Nanobody design against a Nitrosopumilales glutaredoxin

This site on a glutaredoxin from Nitrosopumilales mixes glutamates, small polar residues and hydrophobic side chains across loops and helices. Burying a charged or polar group costs it its surrounding water, so a binder must cover the nonpolar patches while leaving polar groups solvated or giving them new partners. All structures and effects on binding described here come from a prediction model, and none has been measured in the laboratory.

Target sequence: MEKIIVFVVPAVNGHLKIIQSNLKMNHKIEILTTPSCGNCKVVEAMLDEMNIKYTVIDVTEKPEYLEKYPIFTAPGVVIDDKLVFTGIPKKHELLEKLSA

Starting nanobody sequence: EVQLVESGGGTVQPGGSLRLSCEVSGTLSGNKLEGWDRQAPGKQRELVATITSRGRPYYADSVKGRFAISRDKDKNTVYLEMNNLKPEDTAVYYCDVLHVLSSSGVFTRSWGQGTQVTVSS

Backbone model:
């Protein structure tokens, strides 16, 4: 299933630019977190804004995720069983991964 | 600083049992993972078992059903009960503690010097 996301951003030449992306809504997304992780909340907010479902995994509660996805800092962004980002991704990079 | 002292290793016949102990000293607070890794000659270090601060255990598939991890908070000691030991369990076993230091999710990890477990017929 695809969802087209359209938004408007300022362009370098002083005009507005329309960005359109074909967002696939069937990705399995897991956010690897720790307790009270502020950066994790930023990533969660990005996904909420895009109306994308995800699961939050506290790695200190579920250490199997640290064995499978060895991260040194949260958040870890796992898309379709692959660790794709660590830390806060840029919004356009996240959109690109979710549009493939 | 955290200090980890392992004990309880040794040589045992297949099917035998051993109990490993890890005394944890030093200042730690907040959420942590305490557990055991092992490394056999010529192989990469692998997770054996870990226990969360709430007491939930996790086991590698190769030891599930045979090993049991537990913690005595009063003694600051983590135990690994190893039963029905097999030659493939032969390795140096390391106690480890993973501690989350900040709300940004940065980890600190400490290991002991290891204790040898040998399973031979």
């Amino acid at each position: 299933m695809e969802k087209i996301i359209v938004f408007v951003v300022p362009a370098v030449n002083g005009h507005l630019k329309i960005i359109q992306s074909n967002l696939k809504m069937n990705h399995k997304i897991e956010i690897l977190t720790t307790p009270s992780c502020g950066n994790c909340k930023v990533v969660e907010a990005m996904l909420d804004e895009m109306n994308i479902k995800y699961t939050v995994i506290d790695v200190t509660e579920k250490p199997e995720y640290l064995e499978k996805y060895p991260i040194f800092t949260a958040p870890g962004v796992v898309i379709d069983d692959k660790l794709v980002f660590t830390g806060i991704p840029k919004k356009h990079e996240l959109l690109e991964k979710l549009s493939a | 600083e955290v200090q980890l002292v392992e004990s309880g290793g040794g040589t045992v016949q297949p099917g035998g049992s051993l109990r490993l102990s890890c005394e944890v000293s030093g200042t730690l607070s907040g959420n942590k993972l305490e557990g055991w890794d092992r490394q056999a000659p010529g192989k990469q270090r692998e997770l054996v078992a870990t226990i969360t601060s709430r007491g939930r255990p996790y086991y590698a598939d190769s030891v599930k059903g045979r090993f049991a991890i537990s913690r005595d908070k009063d003694k600051n000691t983590v135990y690994l009960e190893m039963n029905n030991l097999k030659p493939e369990d032969t390795a140096v076993y390391y106690c480890d503690v993973l501690h989350v230091l900040s709300s940004s999710g940065v980890f600190t990890r400490s290991w002991g010097q290891g204790t040898q477990v040998t399973v031979s017929s």

Residues are numbered sequentially along each chain, without an antibody numbering scheme. At the start, the nanobody's CDR2 lies against target E61, P63, E64 and E67, and CDR1 touches target P35, T60 and P63. CDR3 reaches target T34, G38, L66 and the loop from I71 to T73. Every mutation is in the nanobody, and each mutant is built from and compared with the running best, initially the starting design.

Mutant 1. G105->Y in CDR3 is predicted to weaken binding. The glycine only grazes target T34, T73 and A74, and with tyrosine the model finds no reliable placement for the nanobody. The loop may need glycine's small size or backbone freedom here, though there are no new contacts with which to check this.

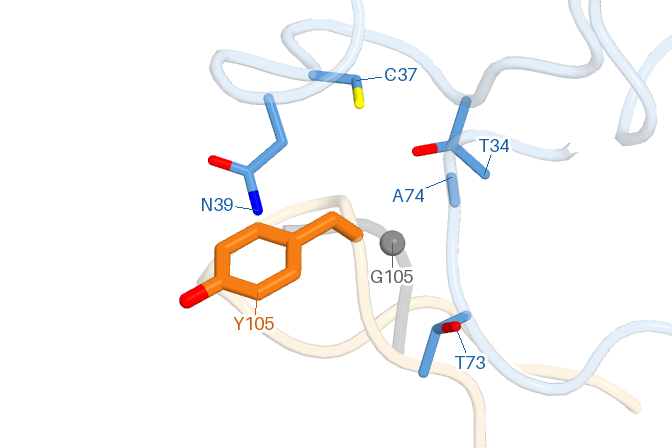
G105->Y near target T34, C37, N39, T73 and A74, with the old side chain gray, the new one orange and target residues blue. Each close-up shows one of several predicted models, with close polar atoms joined by dashes; the text follows the consensus of the predictions, so the two can differ.

Mutant 2. S102->G in CDR3 leaves predicted affinity about the same. Neither residue makes a lasting contact with the target, so losing the hydroxyl has no evident cost in this setting. The running best keeps its serine.

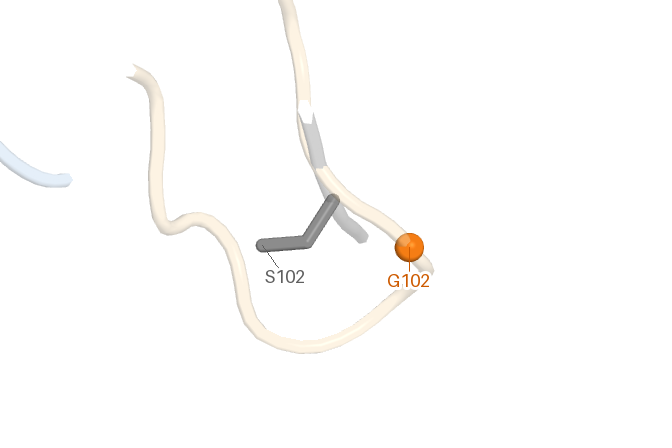
S102->G, with no target residue close enough to be drawn.

Mutant 3. N31->R in CDR1 comes out level in the prediction and is not kept. The asparagine rests against target P35 and T60, whereas arginine finds no stable partner, despite the glutamates in the site. Nanobody Y58 meanwhile gains packing against target E67. Either that offsets the loss or the asparagine's contacts contribute little.

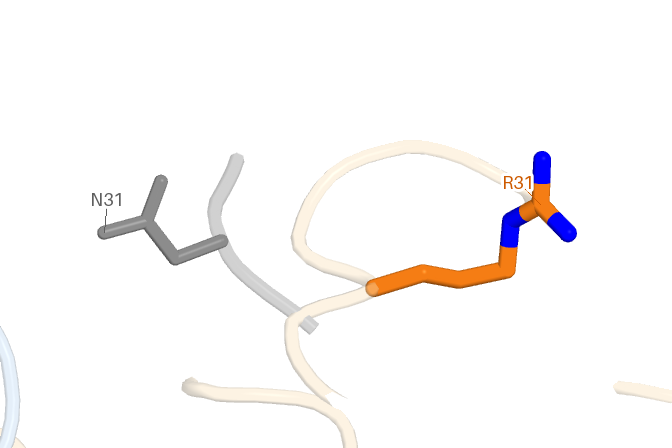
N31->R, with the old binder laid onto the new pose and no target residue near enough to show.

Mutant 4. Y58->T in CDR2 gives a poorer predicted binder. The tyrosine lies against target P63 and E64 and hydrogen-bonds to E67, and the threonine mutant has no dependable docked position. Threonine retains a hydroxyl but lacks the reach and flat surface of the ring, which probably matter for covering this helix.

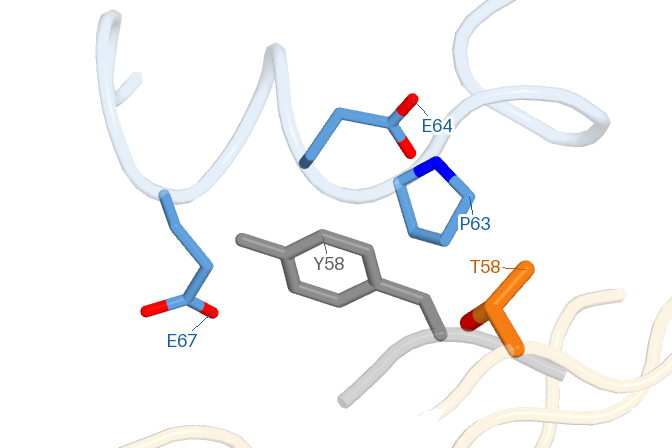
Y58->T beside target P63, E64 and E67.

Mutant 5. With L33->F in CDR1 and R54->Y in CDR2, predicted affinity decreases. Originally the leucine sits on target T60 and P63, while the arginine packs against target E61 and forms a salt bridge with it. The model cannot place the double mutant with confidence. Crowding by phenylalanine and loss of the positive charge are both plausible causes, and this mutant cannot separate them.

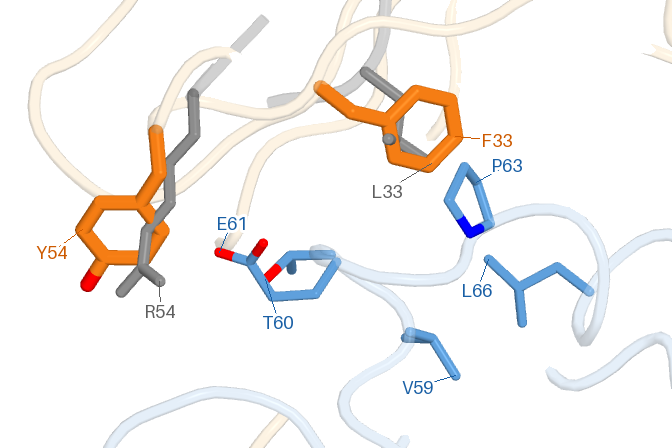
L33->F and R54->Y with target V59, T60, E61, P63 and L66.

Mutant 6. V100->I in CDR3 makes no appreciable difference to predicted binding. Both branched side chains lean on target T34, suggesting room for one more carbon. Backbone hydrogen bonds appear from nanobody S104 to target N39 and from nanobody G105 to target T73, but they bring no net gain, and valine stays.

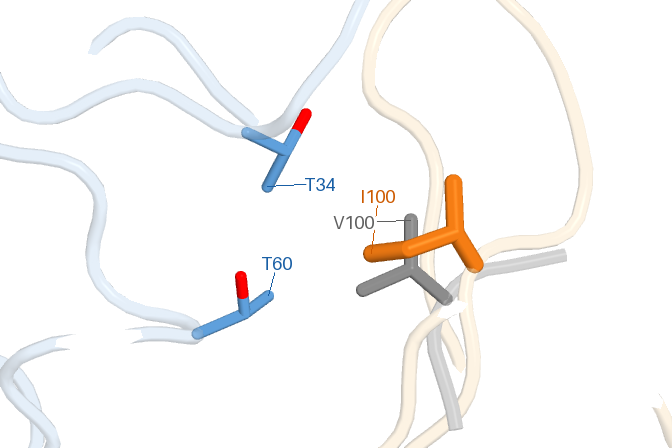
V100->I next to target T34 and T60.

Mutant 7. V106->R and F107->L, both in CDR3, are together predicted to strengthen binding. Position 106 only brushes target F72 and T73 with either residue. F107 contacts target T34, L66, I71, F72 and T73, whereas the leucine packs against I71 and F72 and forms a backbone-to-backbone hydrogen bond with F72. Nanobody T52 also gains packing on target P63, and nanobody Y58 on target E67. A smaller hydrophobic side chain may let the loop settle better, but the arginine could also contribute. The pair is carried forward in the new running best.

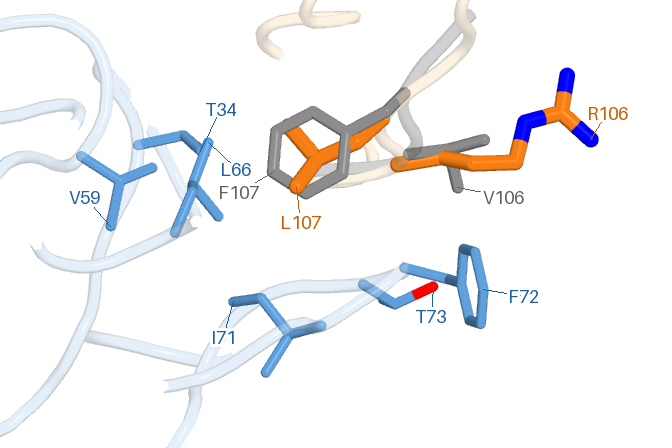
F107->L and V106->R among target T34, V59, L66, I71, F72 and T73.

Mutant 8. S53->I in CDR2 comes out ahead in the prediction. The serine scarcely reaches target E61, while isoleucine packs against target T60 and makes a hydrogen bond with it, backbone to backbone. Nanobody T52 and the backbone of R54 gain hydrogen bonds to target E61, and framework L47 gains a backbone hydrogen bond to target E67. In exchange, R54 loses its salt bridge and nanobody N31 leaves target P35 and T60. Nonpolar contact with the threonine may seat CDR2 well enough to outweigh these losses. This mutant becomes the running best.

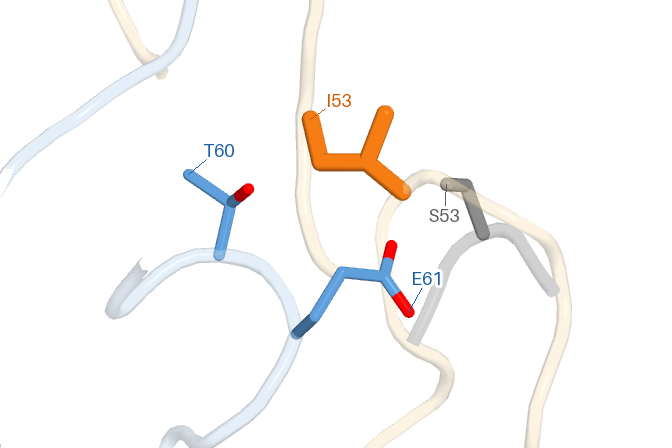
S53->I beside target T60 and E61.

Mutant 9. After S103->N in CDR3, predicted affinity is essentially unchanged. The serine's backbone hydrogen-bonds to that of target G38, whereas the asparagine only skims the target from P35 to G38. That bond therefore seems dispensable in this design. Serine is retained.

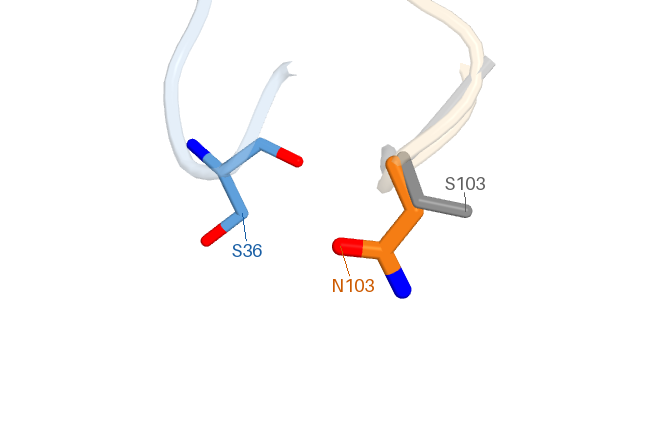
S103->N near target S36.

Mutant 10. V100->Y in CDR3 is predicted to weaken binding sharply. In the running best, valine touches target T34 and T60, and tyrosine keeps both contacts and adds P35. However, the hydrogen bonds from nanobody T52 and R54 to target E61 disappear, as does the one from L47 to target E67. Since isoleucine was tolerated earlier, the much larger ring probably shifts the nanobody at the expense of these distant bonds.

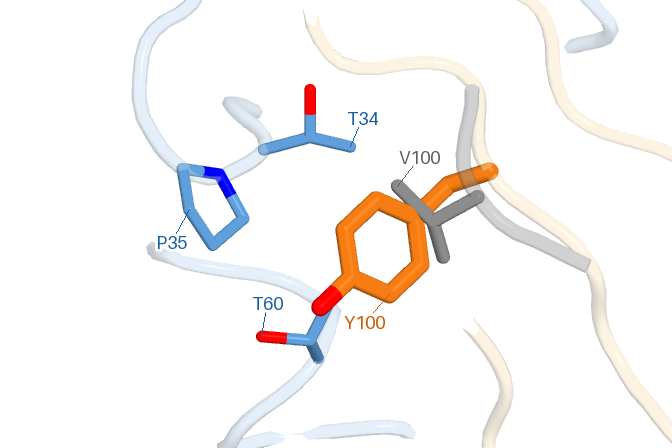
V100->Y against target T34, P35 and T60.

Mutant 11. S104->T in CDR3 is neither a better nor a poorer predicted binder, and it is set aside. Both residues lie at the fringe of target T73 and A74, where the added methyl group apparently has little to press against.

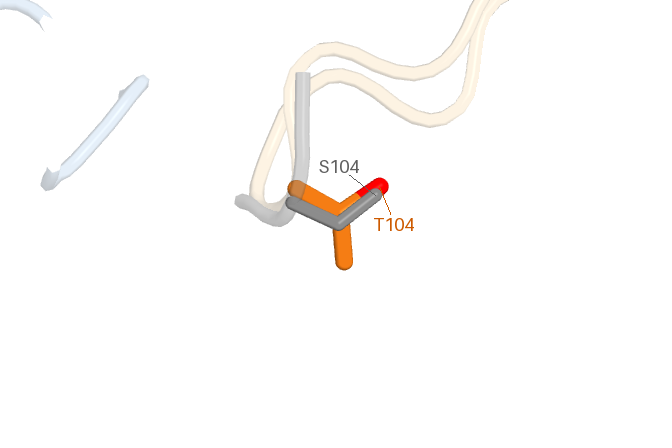
S104->T, with no target residue within drawing range.

Mutant 12. R106->V and L107->F, which restore the starting residues, come out far behind in the prediction. Position 106 remains marginal to the interface. L107 by now packs against target T34, L66, I71 and F72. Phenylalanine keeps all of these, retains the backbone bond to F72 and adds V59, so the contacts do not explain the drop. The result supports keeping R106 and L107 together, without showing which matters more.

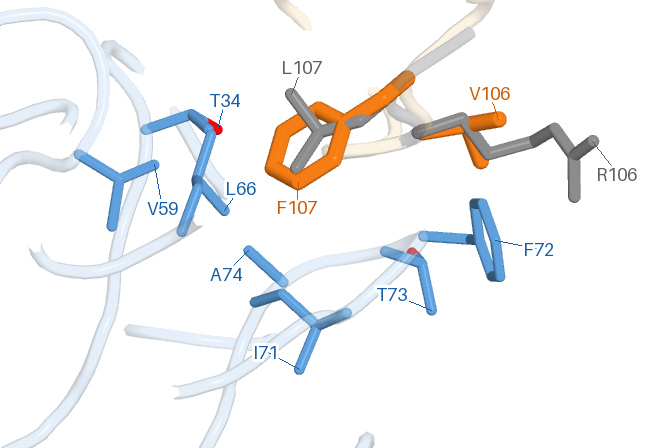
L107->F and R106->V with target T34, V59, L66, I71, F72, T73 and A74.

Mutant 13. R54->W in CDR2 with L98->P in CDR3 causes a large decrease in predicted affinity. The arginine packs against target E61 and bonds to it through its backbone, while the leucine has only a glancing contact with target L66. No trustworthy complex emerges for the mutant. Tryptophan may fit poorly beside the glutamate, or proline, which lacks a backbone NH, may distort the base of CDR3. Neither mutation is tested alone.

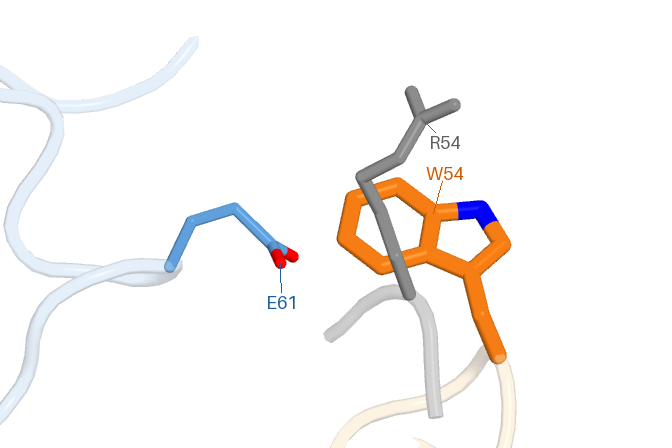
R54->W near target E61, with the mutant laid onto the earlier design's pose.

Mutant 14. S102->G, now made on the updated running best, is predicted to strengthen binding. The serine lightly touches target P35 and S36, the glycine grazes only P35, and nanobody V100 loses its contact with target T60. No new contact accounts for the gain, although glycine may allow a more comfortable turn in CDR3. The same mutation was neutral in the starting design, so its effect seems to depend on the surrounding sequence. It joins the running best.

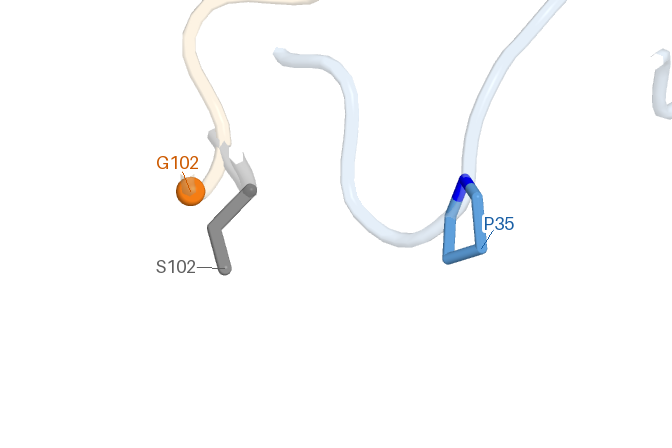
S102->G next to target P35.

Mutant 15. T52->H in CDR2 yields a much poorer predicted binder. Threonine hydrogen-bonds to target E61 and nestles against E61 and P63, whereas histidine contacts T60 instead. Nanobody I53 loses its packing on target T60, and R54 loses both its packing and its backbone bond to target E61. Nanobody N31 regains contact with target P35, which does not compensate. The imidazole ring is probably too bulky for this spot and displaces its neighbors.

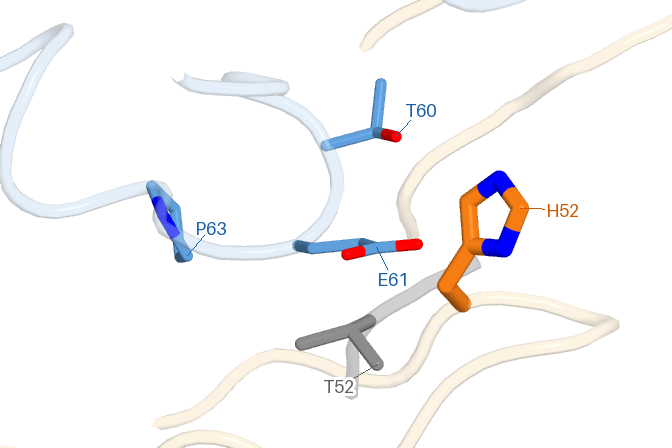
T52->H with target T60, E61 and P63.

Mutant 16. S103->N, made this time with G102 in place, leaves predicted binding about where it was. Both residues pack against target S36 and share a backbone hydrogen bond with target G38. Because that bond uses no side-chain atoms, either small polar residue can plausibly serve. The running best keeps serine.

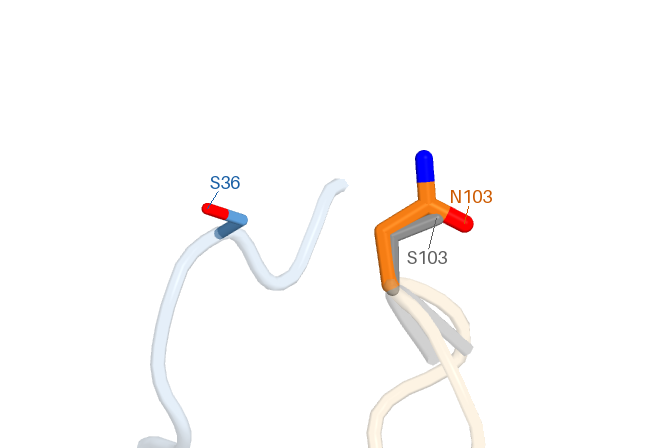
S103->N beside target S36.

The best design overall is mutant 14, which carries S53->I, S102->G, V106->R and F107->L. It is a far better predicted binder than the starting nanobody, although confidence in its modelled interface is only moderate.

Final nanobody sequence: EVQLVESGGGTVQPGGSLRLSCEVSGTLSGNKLEGWDRQAPGKQRELVATITIRGRPYYADSVKGRFAISRDKDKNTVYLEMNNLKPEDTAVYYCDVLHVLGSSGRLTRSWGQGTQVTVSS

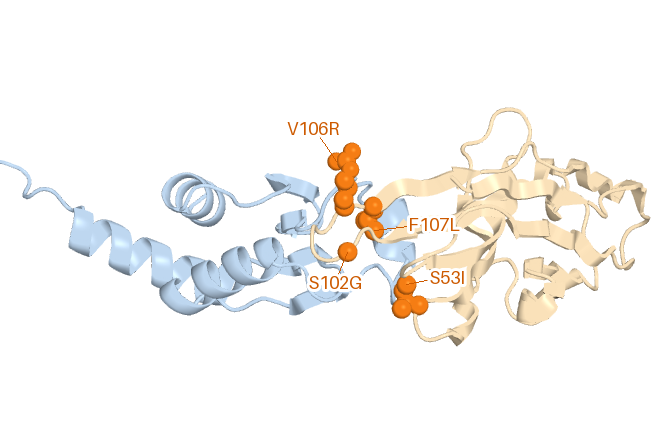
The final complex, with the target pale blue, the nanobody pale orange and side chains that differ from the start shown as orange spheres.

Against this target, the predictions favor close packing supported by hydrogen bonds, many of them involving the backbone. In CDR2, they favor a compact threonine at 52 to engage target E61 and P63, a branched hydrophobic residue at 53 against target T60, and tyrosine at 58 across target P63 and E64. Nanobody R54 stays against target E61, though its salt bridge appears dispensable. L33, L47 and T50 complete this face, on target T60, E67 and P63 respectively.

In CDR3, the predictions favor valine or isoleucine at 100 against target T34, glycine at 102, and serine or asparagine at 103 beside target S36 and G38. They also favor glycine at 105, whose backbone bonds to target A74, and R106 paired with L107, where the leucine covers target T34 and L66 and bonds to the backbone of F72. They argue against bulky rings at 52, 100 and 105, against shortening Y58 to threonine, and against the combinations F33 with Y54 and W54 with P98. Touching more target residues is no guarantee of higher predicted affinity, especially when the added bulk comes with lost hydrogen bonds to target E61.